User: The target is an Hpt domain-containing protein from Brevundimonas.

Target sequence: MSADALEPLRLRFRQRAGEESRHLADALARGDISEIERLAHGLAGVAGLFGFADIGALALEIDGEFARGEALSLDKVRALIIALEGLSPYS

Starting nanobody, numbered sequentially along the chain: EVQLLESGGGLVQAGDSLRLSCAASGRSVDDLYMGWFRQAPGKEREFVAAILPNESITYYADSVKGRFTISRDNAKNTVYLQMNSLKPEDTAIYYCAARGVRGSSNVRLPDDYNYWGQGTQVTVSS

Reply: All the structures and effects discussed here are computer predictions, and none has been confirmed by experiment.

User: What does the swap I57L in the nanobody's CDR2 do?

Reply: Predicted binding is essentially unchanged. Isoleucine rests against the target's L74, and leucine does the same. The two are hydrophobic isomers, and moving the branch point brings no new partner. The starting design remains the parent sequence, on which the next variant is built.

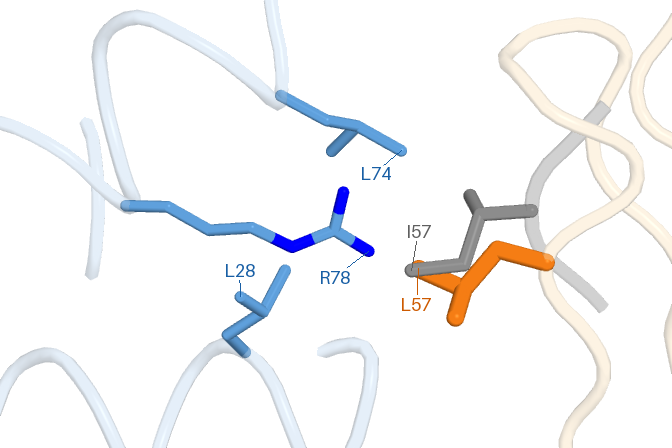
I57L near target L28, L74 and R78, with the old side chain in gray, the new one in orange and target residues in blue. These views use one predicted model apiece and draw its polar contacts as dashes; the description keeps to bonds found in a majority of the models.

User: What about I57M?

Reply: This variant is predicted to bind much more tightly. M57 keeps the contact with target L74 and also reaches target L28, probably because its longer, unbranched side chain can bend to meet both leucines. Nearby, the nanobody's L52 settles against L74, and its E55 is no longer close to the like-charged target D75. This becomes the parent sequence.

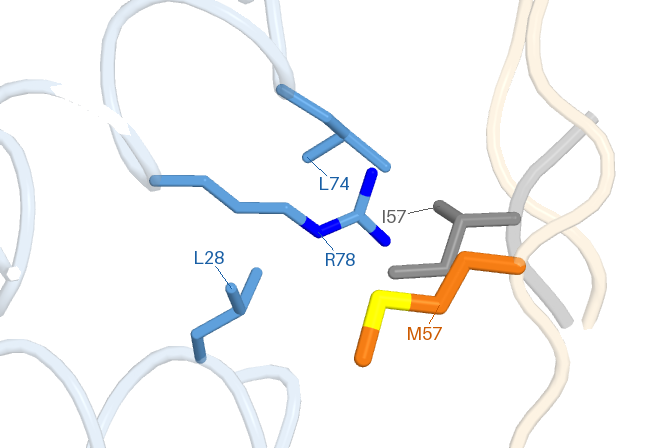
I57M with target L28, L74 and R78.

User: And S105G, in CDR3?

Reply: The predicted effect is positive. With either residue, the backbone at 105 hydrogen bonds to the backbone of target I33 and S34, so the serine side chain appears dispensable. The unchanged contacts don't explain the gain, though glycine may let the loop adopt this shape with less strain. G105 joins M57 in the parent sequence.

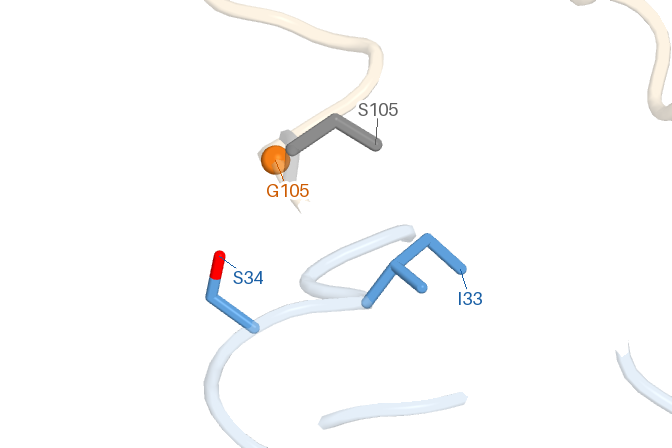
S105G beside target I33 and S34.

User: How does V107A fare in the same loop?

Reply: It is predicted to impair binding severely. Like valine, alanine forms a backbone hydrogen bond with target G31 and touches that residue. The partners are the same, but a glycine leaves room for a neighbor to nestle close, and a lone methyl group probably fills that room poorly. V107 stays.

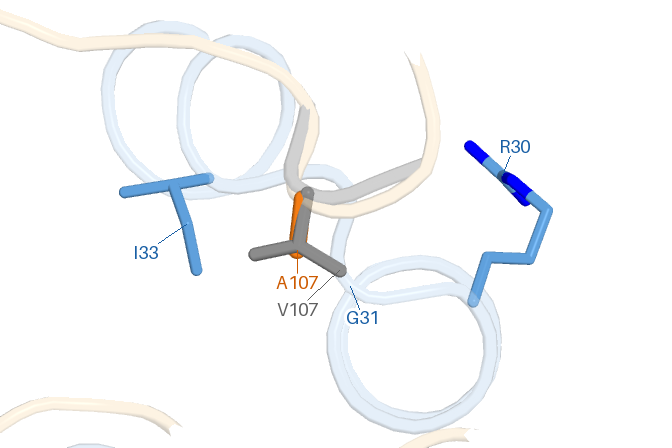
V107A with target R30, G31 and I33.

User: What happens with S56D in CDR2?

Reply: The variant is predicted to bind more weakly. Neither residue at 56 makes a lasting contact with the target, so the effect seems indirect. The nanobody's N54 gains a hydrogen bond to the backbone of target L72, while its E55 forms a salt bridge with target R78 but also comes near the negative D75. These mixed changes don't clearly account for the loss. The parent sequence keeps S56.

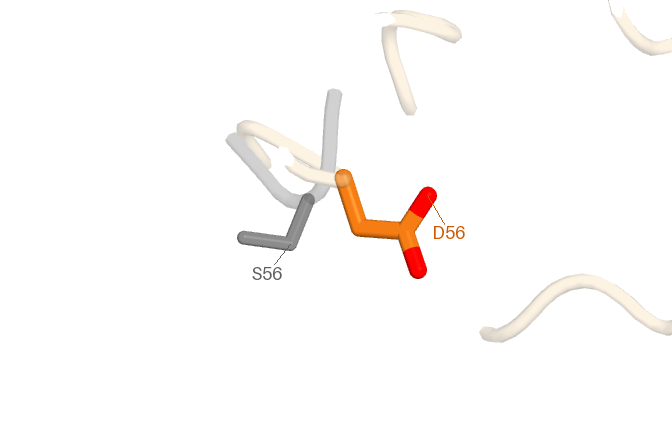
S56D, with no target residue near enough to draw.

User: Does D30S in the nanobody's CDR1 change anything?

Reply: Its predicted effect is neutral. Neither aspartate nor serine engages the target steadily here, so removing the charge has little to act on. The swap is not kept.

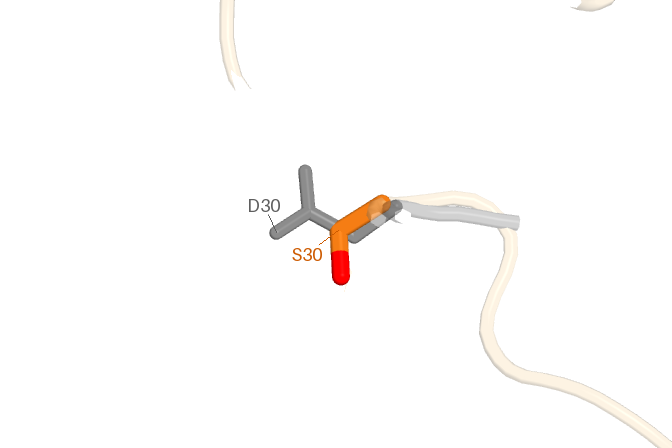
D30S, with no target residue close enough to show.

User: What does R108L do in CDR3?

Reply: The predicted effect is strongly negative. R108 lies along target R30 and hydrogen bonds to its backbone. Leucine keeps the touch but has no side-chain donor for that bond, which is the likely cost. The nanobody's E55 also moves near both R78 and D75 on the target. R108 is retained.

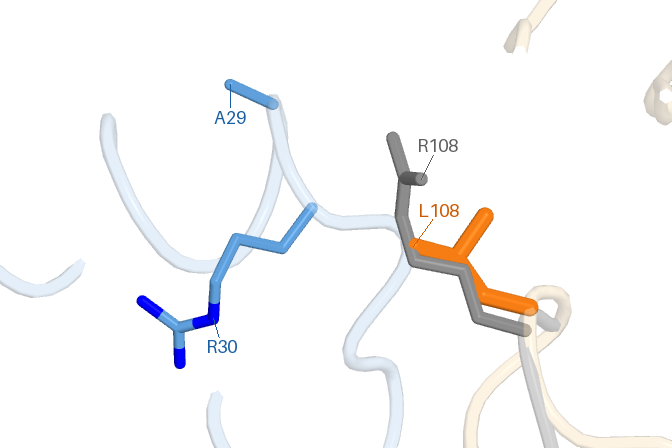
R108L next to target A29 and R30.

User: Suppose M57F, Y59Q and S104N are made together?

Reply: This variant is predicted to bind far more weakly, and it has no reliable bound arrangement from which to read new contacts. In the parent sequence, M57 meets target L28 and L74. Y59 in CDR2 covers target A29, R30 and G31 and hydrogen bonds to the L28 backbone, while S104 in CDR3 touches target S34 and hydrogen bonds to E37. A rigid ring at 57, a lost ring at 59 or a larger group at 104 could each disturb the fit, and their effects can't be separated. None is kept.

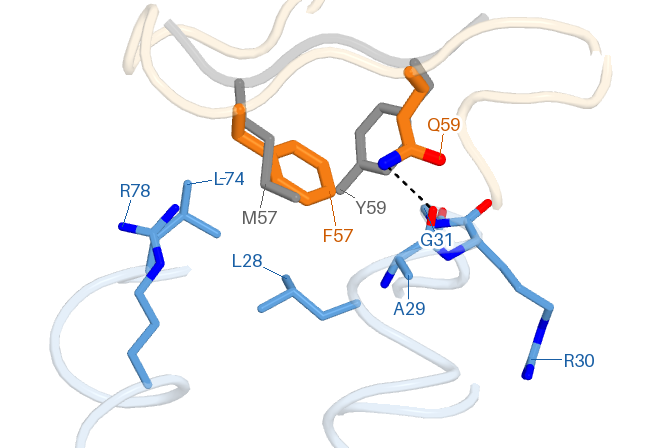
Y59Q and M57F with target L28, A29, R30, G31, L74 and R78.

User: How about E55D in CDR2?

Reply: Predicted binding stays about level. Aspartate keeps the negative charge and, although one carbon shorter, still leans on target L74 as glutamate does. That contact seems tolerant of the difference in length. The parent sequence retains E55.

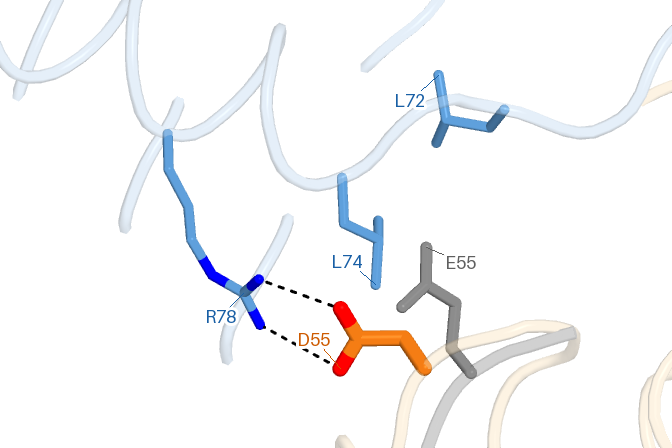
E55D near target L72, L74 and R78.

User: What comes of combining N54K, S56D and S104G?

Reply: Together they are predicted to improve binding. In CDR2, N54 has no stable partner in the parent sequence, whereas K54 lies against target A71, plausibly through the hydrocarbon part of its side chain. D56 stays off the target. The nanobody's P53 now meets A71 too, and its E55 hydrogen bonds to the backbone of target L74. In CDR3, G104 gives up serine's hydrogen bond to target E37 and only grazes I33, S34 and E37.

No single swap can take the credit. Since S56D alone has a negative predicted effect, the others may outweigh it or change its surroundings. All three enter the parent sequence.

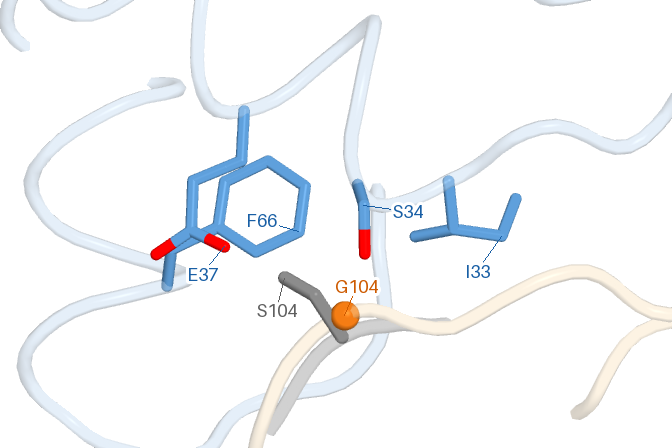
S104G with target I33, S34, E37 and F66.

User: And V101S, V107T and R108V, all in CDR3?

Reply: The combination is predicted to impair binding greatly. V101 sits against target E70 and A71, and serine trades that for a hydrogen bond to the G69 backbone. T107 keeps valine's contacts with target G31 and adds a hydrogen bond to its backbone. V108 loses arginine's bond to the backbone of target R30 and hardly reaches that residue. The nanobody's G104 gains a backbone bond to target E37, while G105 loses one to S34.

The loss at 108 echoes R108L, though the blame can't be assigned to one swap. New polar contacts do not rescue this variant, and it is set aside.

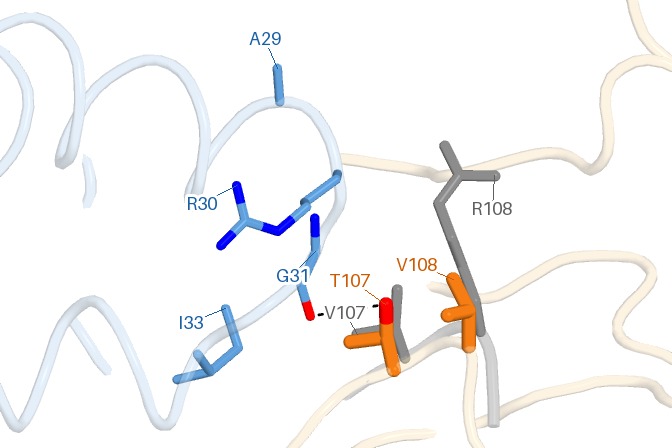
V107T and R108V with target A29, R30, G31 and I33.

User: What is the effect of Y59F?

Reply: The prediction shows little difference in binding. Phenylalanine lacks the hydroxyl that bonds to the backbone of target L28, but its ring still covers A29, R30 and G31. This suggests that the ring supplies most of what the position contributes. The parent sequence keeps Y59.

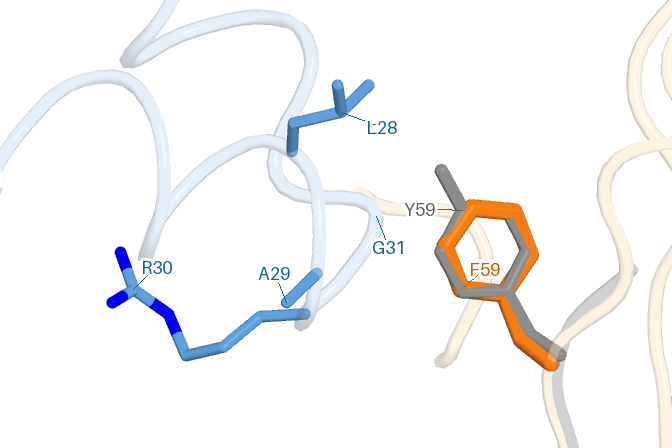
Y59F beside target L28, A29, R30 and G31.

User: What if CDR3 carries V101Y, R102N and V107H?

Reply: Binding is predicted to be much weaker. The variant finds no dependable placement on the target, so only the old contacts are known: V101 with target E70 and A71, R102 with G69, and V107 with G31. Two compact valines become rings and a long arginine is shortened. Crowding is plausible, but this variant alone can't locate it. The parent sequence is unchanged.

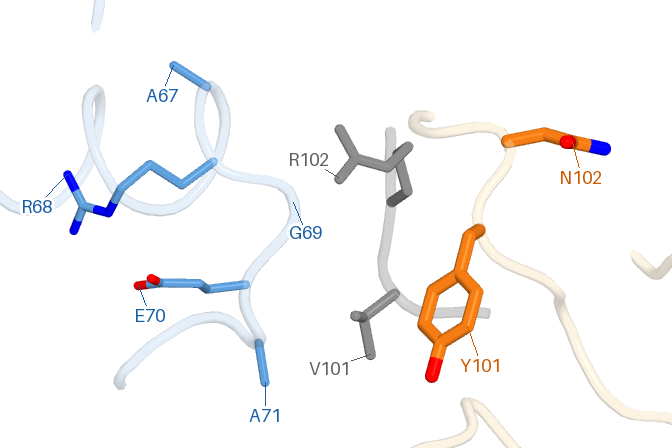
V101Y and R102N, with the variant overlaid on the parent sequence's pose, near target A67, R68, G69, E70 and A71.

User: Does N106K in CDR3 matter?

Reply: It is predicted to leave binding about as it is. Both asparagine and lysine rest against target D32. A positive charge beside an aspartate might seem attractive, but no salt bridge appears in the model. N106 stays.

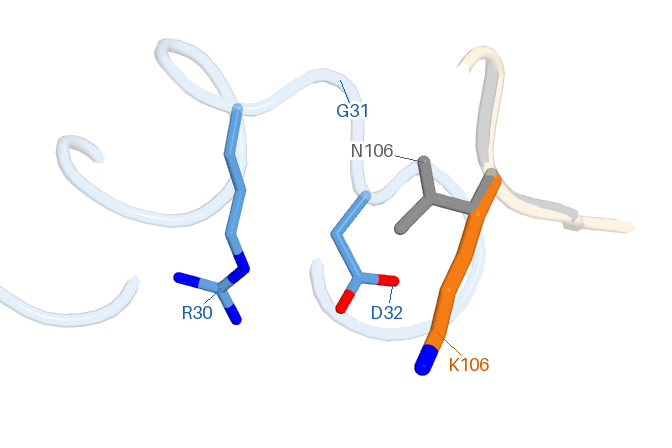
N106K with target R30, G31 and D32.

User: How do Y33F, Y59F and G104N work out together?

Reply: Their predicted effect is sharply negative. In the nanobody's CDR1, F33 still touches target I33, as tyrosine does. F59 keeps its ring contacts without the bond to target L28, and N104 presses on target S34 where glycine only brushes the surface. Elsewhere, the nanobody's P53 leaves target A71, V101 leaves E70, and E55 loses its bond to the L74 backbone.

Y59F alone is about neutral, so suspicion falls on Y33F, G104N or the combination. Asparagine at 104 might nudge the loops out of place, but that swap isn't isolated. None is carried forward.

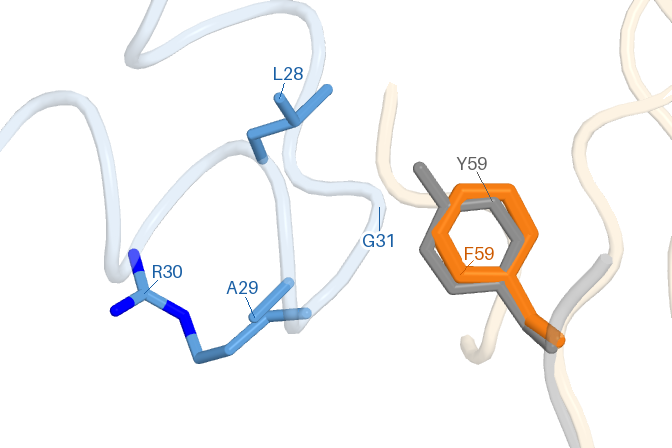
Y59F, one of this variant's swaps, with target L28, A29, R30 and G31.

User: What does V107H do on its own?

Reply: It is predicted to bind much more weakly, with no trustworthy bound structure. Valine sits against target G31 while their backbones hydrogen bond, and a bulky, polar ring probably cannot fit at such close range. This swap could be enough to explain the result with V101Y and R102N, leaving their own effects unknown. The parent sequence keeps valine.

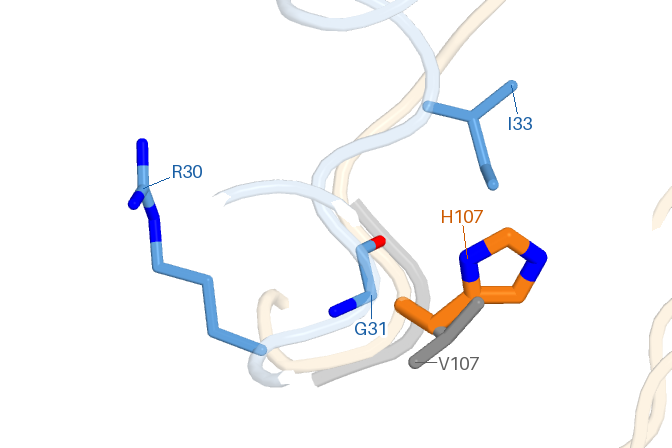
V107H near target R30, G31 and I33.

User: And V107L?

Reply: Leucine is predicted to impair binding, though less than alanine or histidine. It keeps the backbone bond and contact with target G31 and extends to target I33, and the nanobody's R108 gains contact along target R30. However, the nanobody's Y33 loses I33, and both P53 and K54 lose target A71. The larger side chain seems to gain its contact by displacing others. V107 remains.

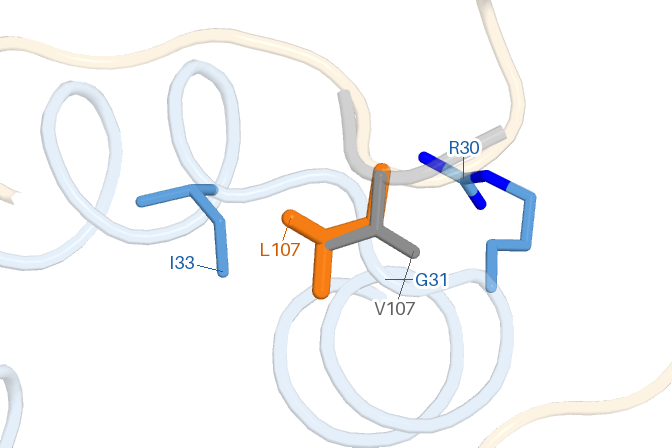
V107L alongside target R30, G31 and I33.

User: What about G103K in CDR3?

Reply: The predicted effect is negative. G103 only skims target F66, and lysine finds no lasting partner. The nanobody's R102 also loses target G69, and K54 loses A71. Glycine may permit a loop shape that lysine disfavors, which would explain changes beyond the swapped site. The swap is dropped.

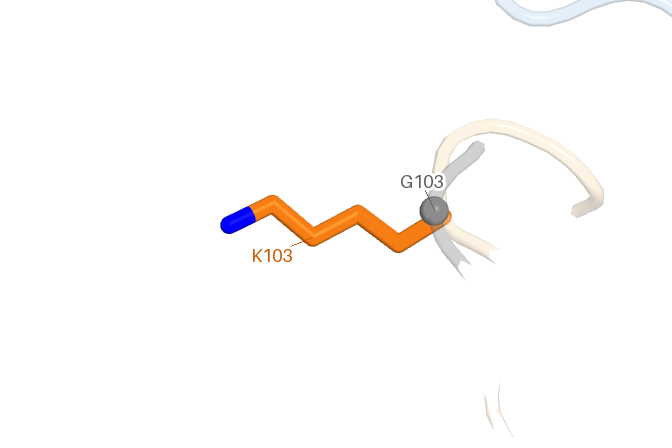
G103K, with no target residue within drawing range.

User: Which design comes out best overall?

Reply: The parent sequence carrying N54K, S56D, M57 from I57M, S104G and S105G. It is predicted to bind much more tightly than the starting nanobody, with a confidently modelled interface.

Final sequence: EVQLLESGGGLVQAGDSLRLSCAASGRSVDDLYMGWFRQAPGKEREFVAAILPKEDMTYYADSVKGRFTISRDNAKNTVYLQMNSLKPEDTAIYYCAARGVRGGGNVRLPDDYNYWGQGTQVTVSS

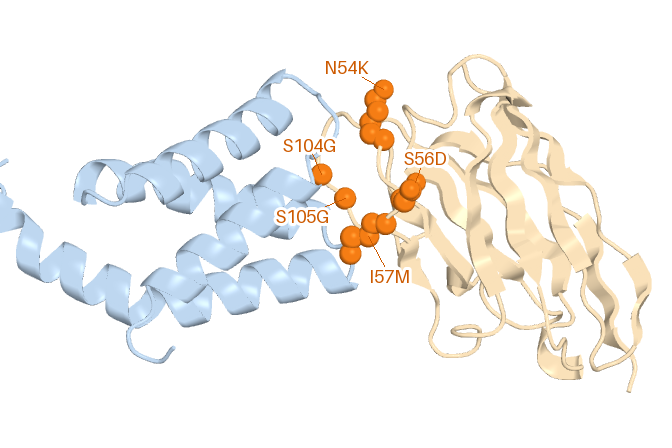
The whole final complex, with the target in pale blue, the nanobody in pale orange and the side chains that differ from the start as orange spheres.

User: What does this target want from a binder?

Reply: The predictions favor a hydrophobic contact from CDR2 and a close backbone fit from CDR3. At nanobody position 57, they favor flexible methionine spanning target L28 and L74, the single swap with the largest predicted benefit. Position 59 appears to want an aromatic ring over target A29 to G31, with the hydroxyl optional. The nanobody's Y33 meets target I33, while P53, K54 and V101 gather around target A71, though their individual contributions are untested.

In CDR3, the backbones at 105 and 107 bond to target I33, S34 and G31. The predictions favor glycine at 103 and 105, and glycine at 104 as part of a combination. They also favor the compact hydrophobic shape of valine at 107, and arginine at 108 to hydrogen bond with the backbone of target R30. Nanobody positions 30, 55 and 106 tolerate the swaps tried.

The changes to avoid, by these predictions, are shrinking or enlarging V107, replacing R108 with a hydrophobic residue, putting lysine at 103 and introducing D56 by itself. An added contact is no guarantee of tighter predicted binding, especially when other contacts are lost along the way.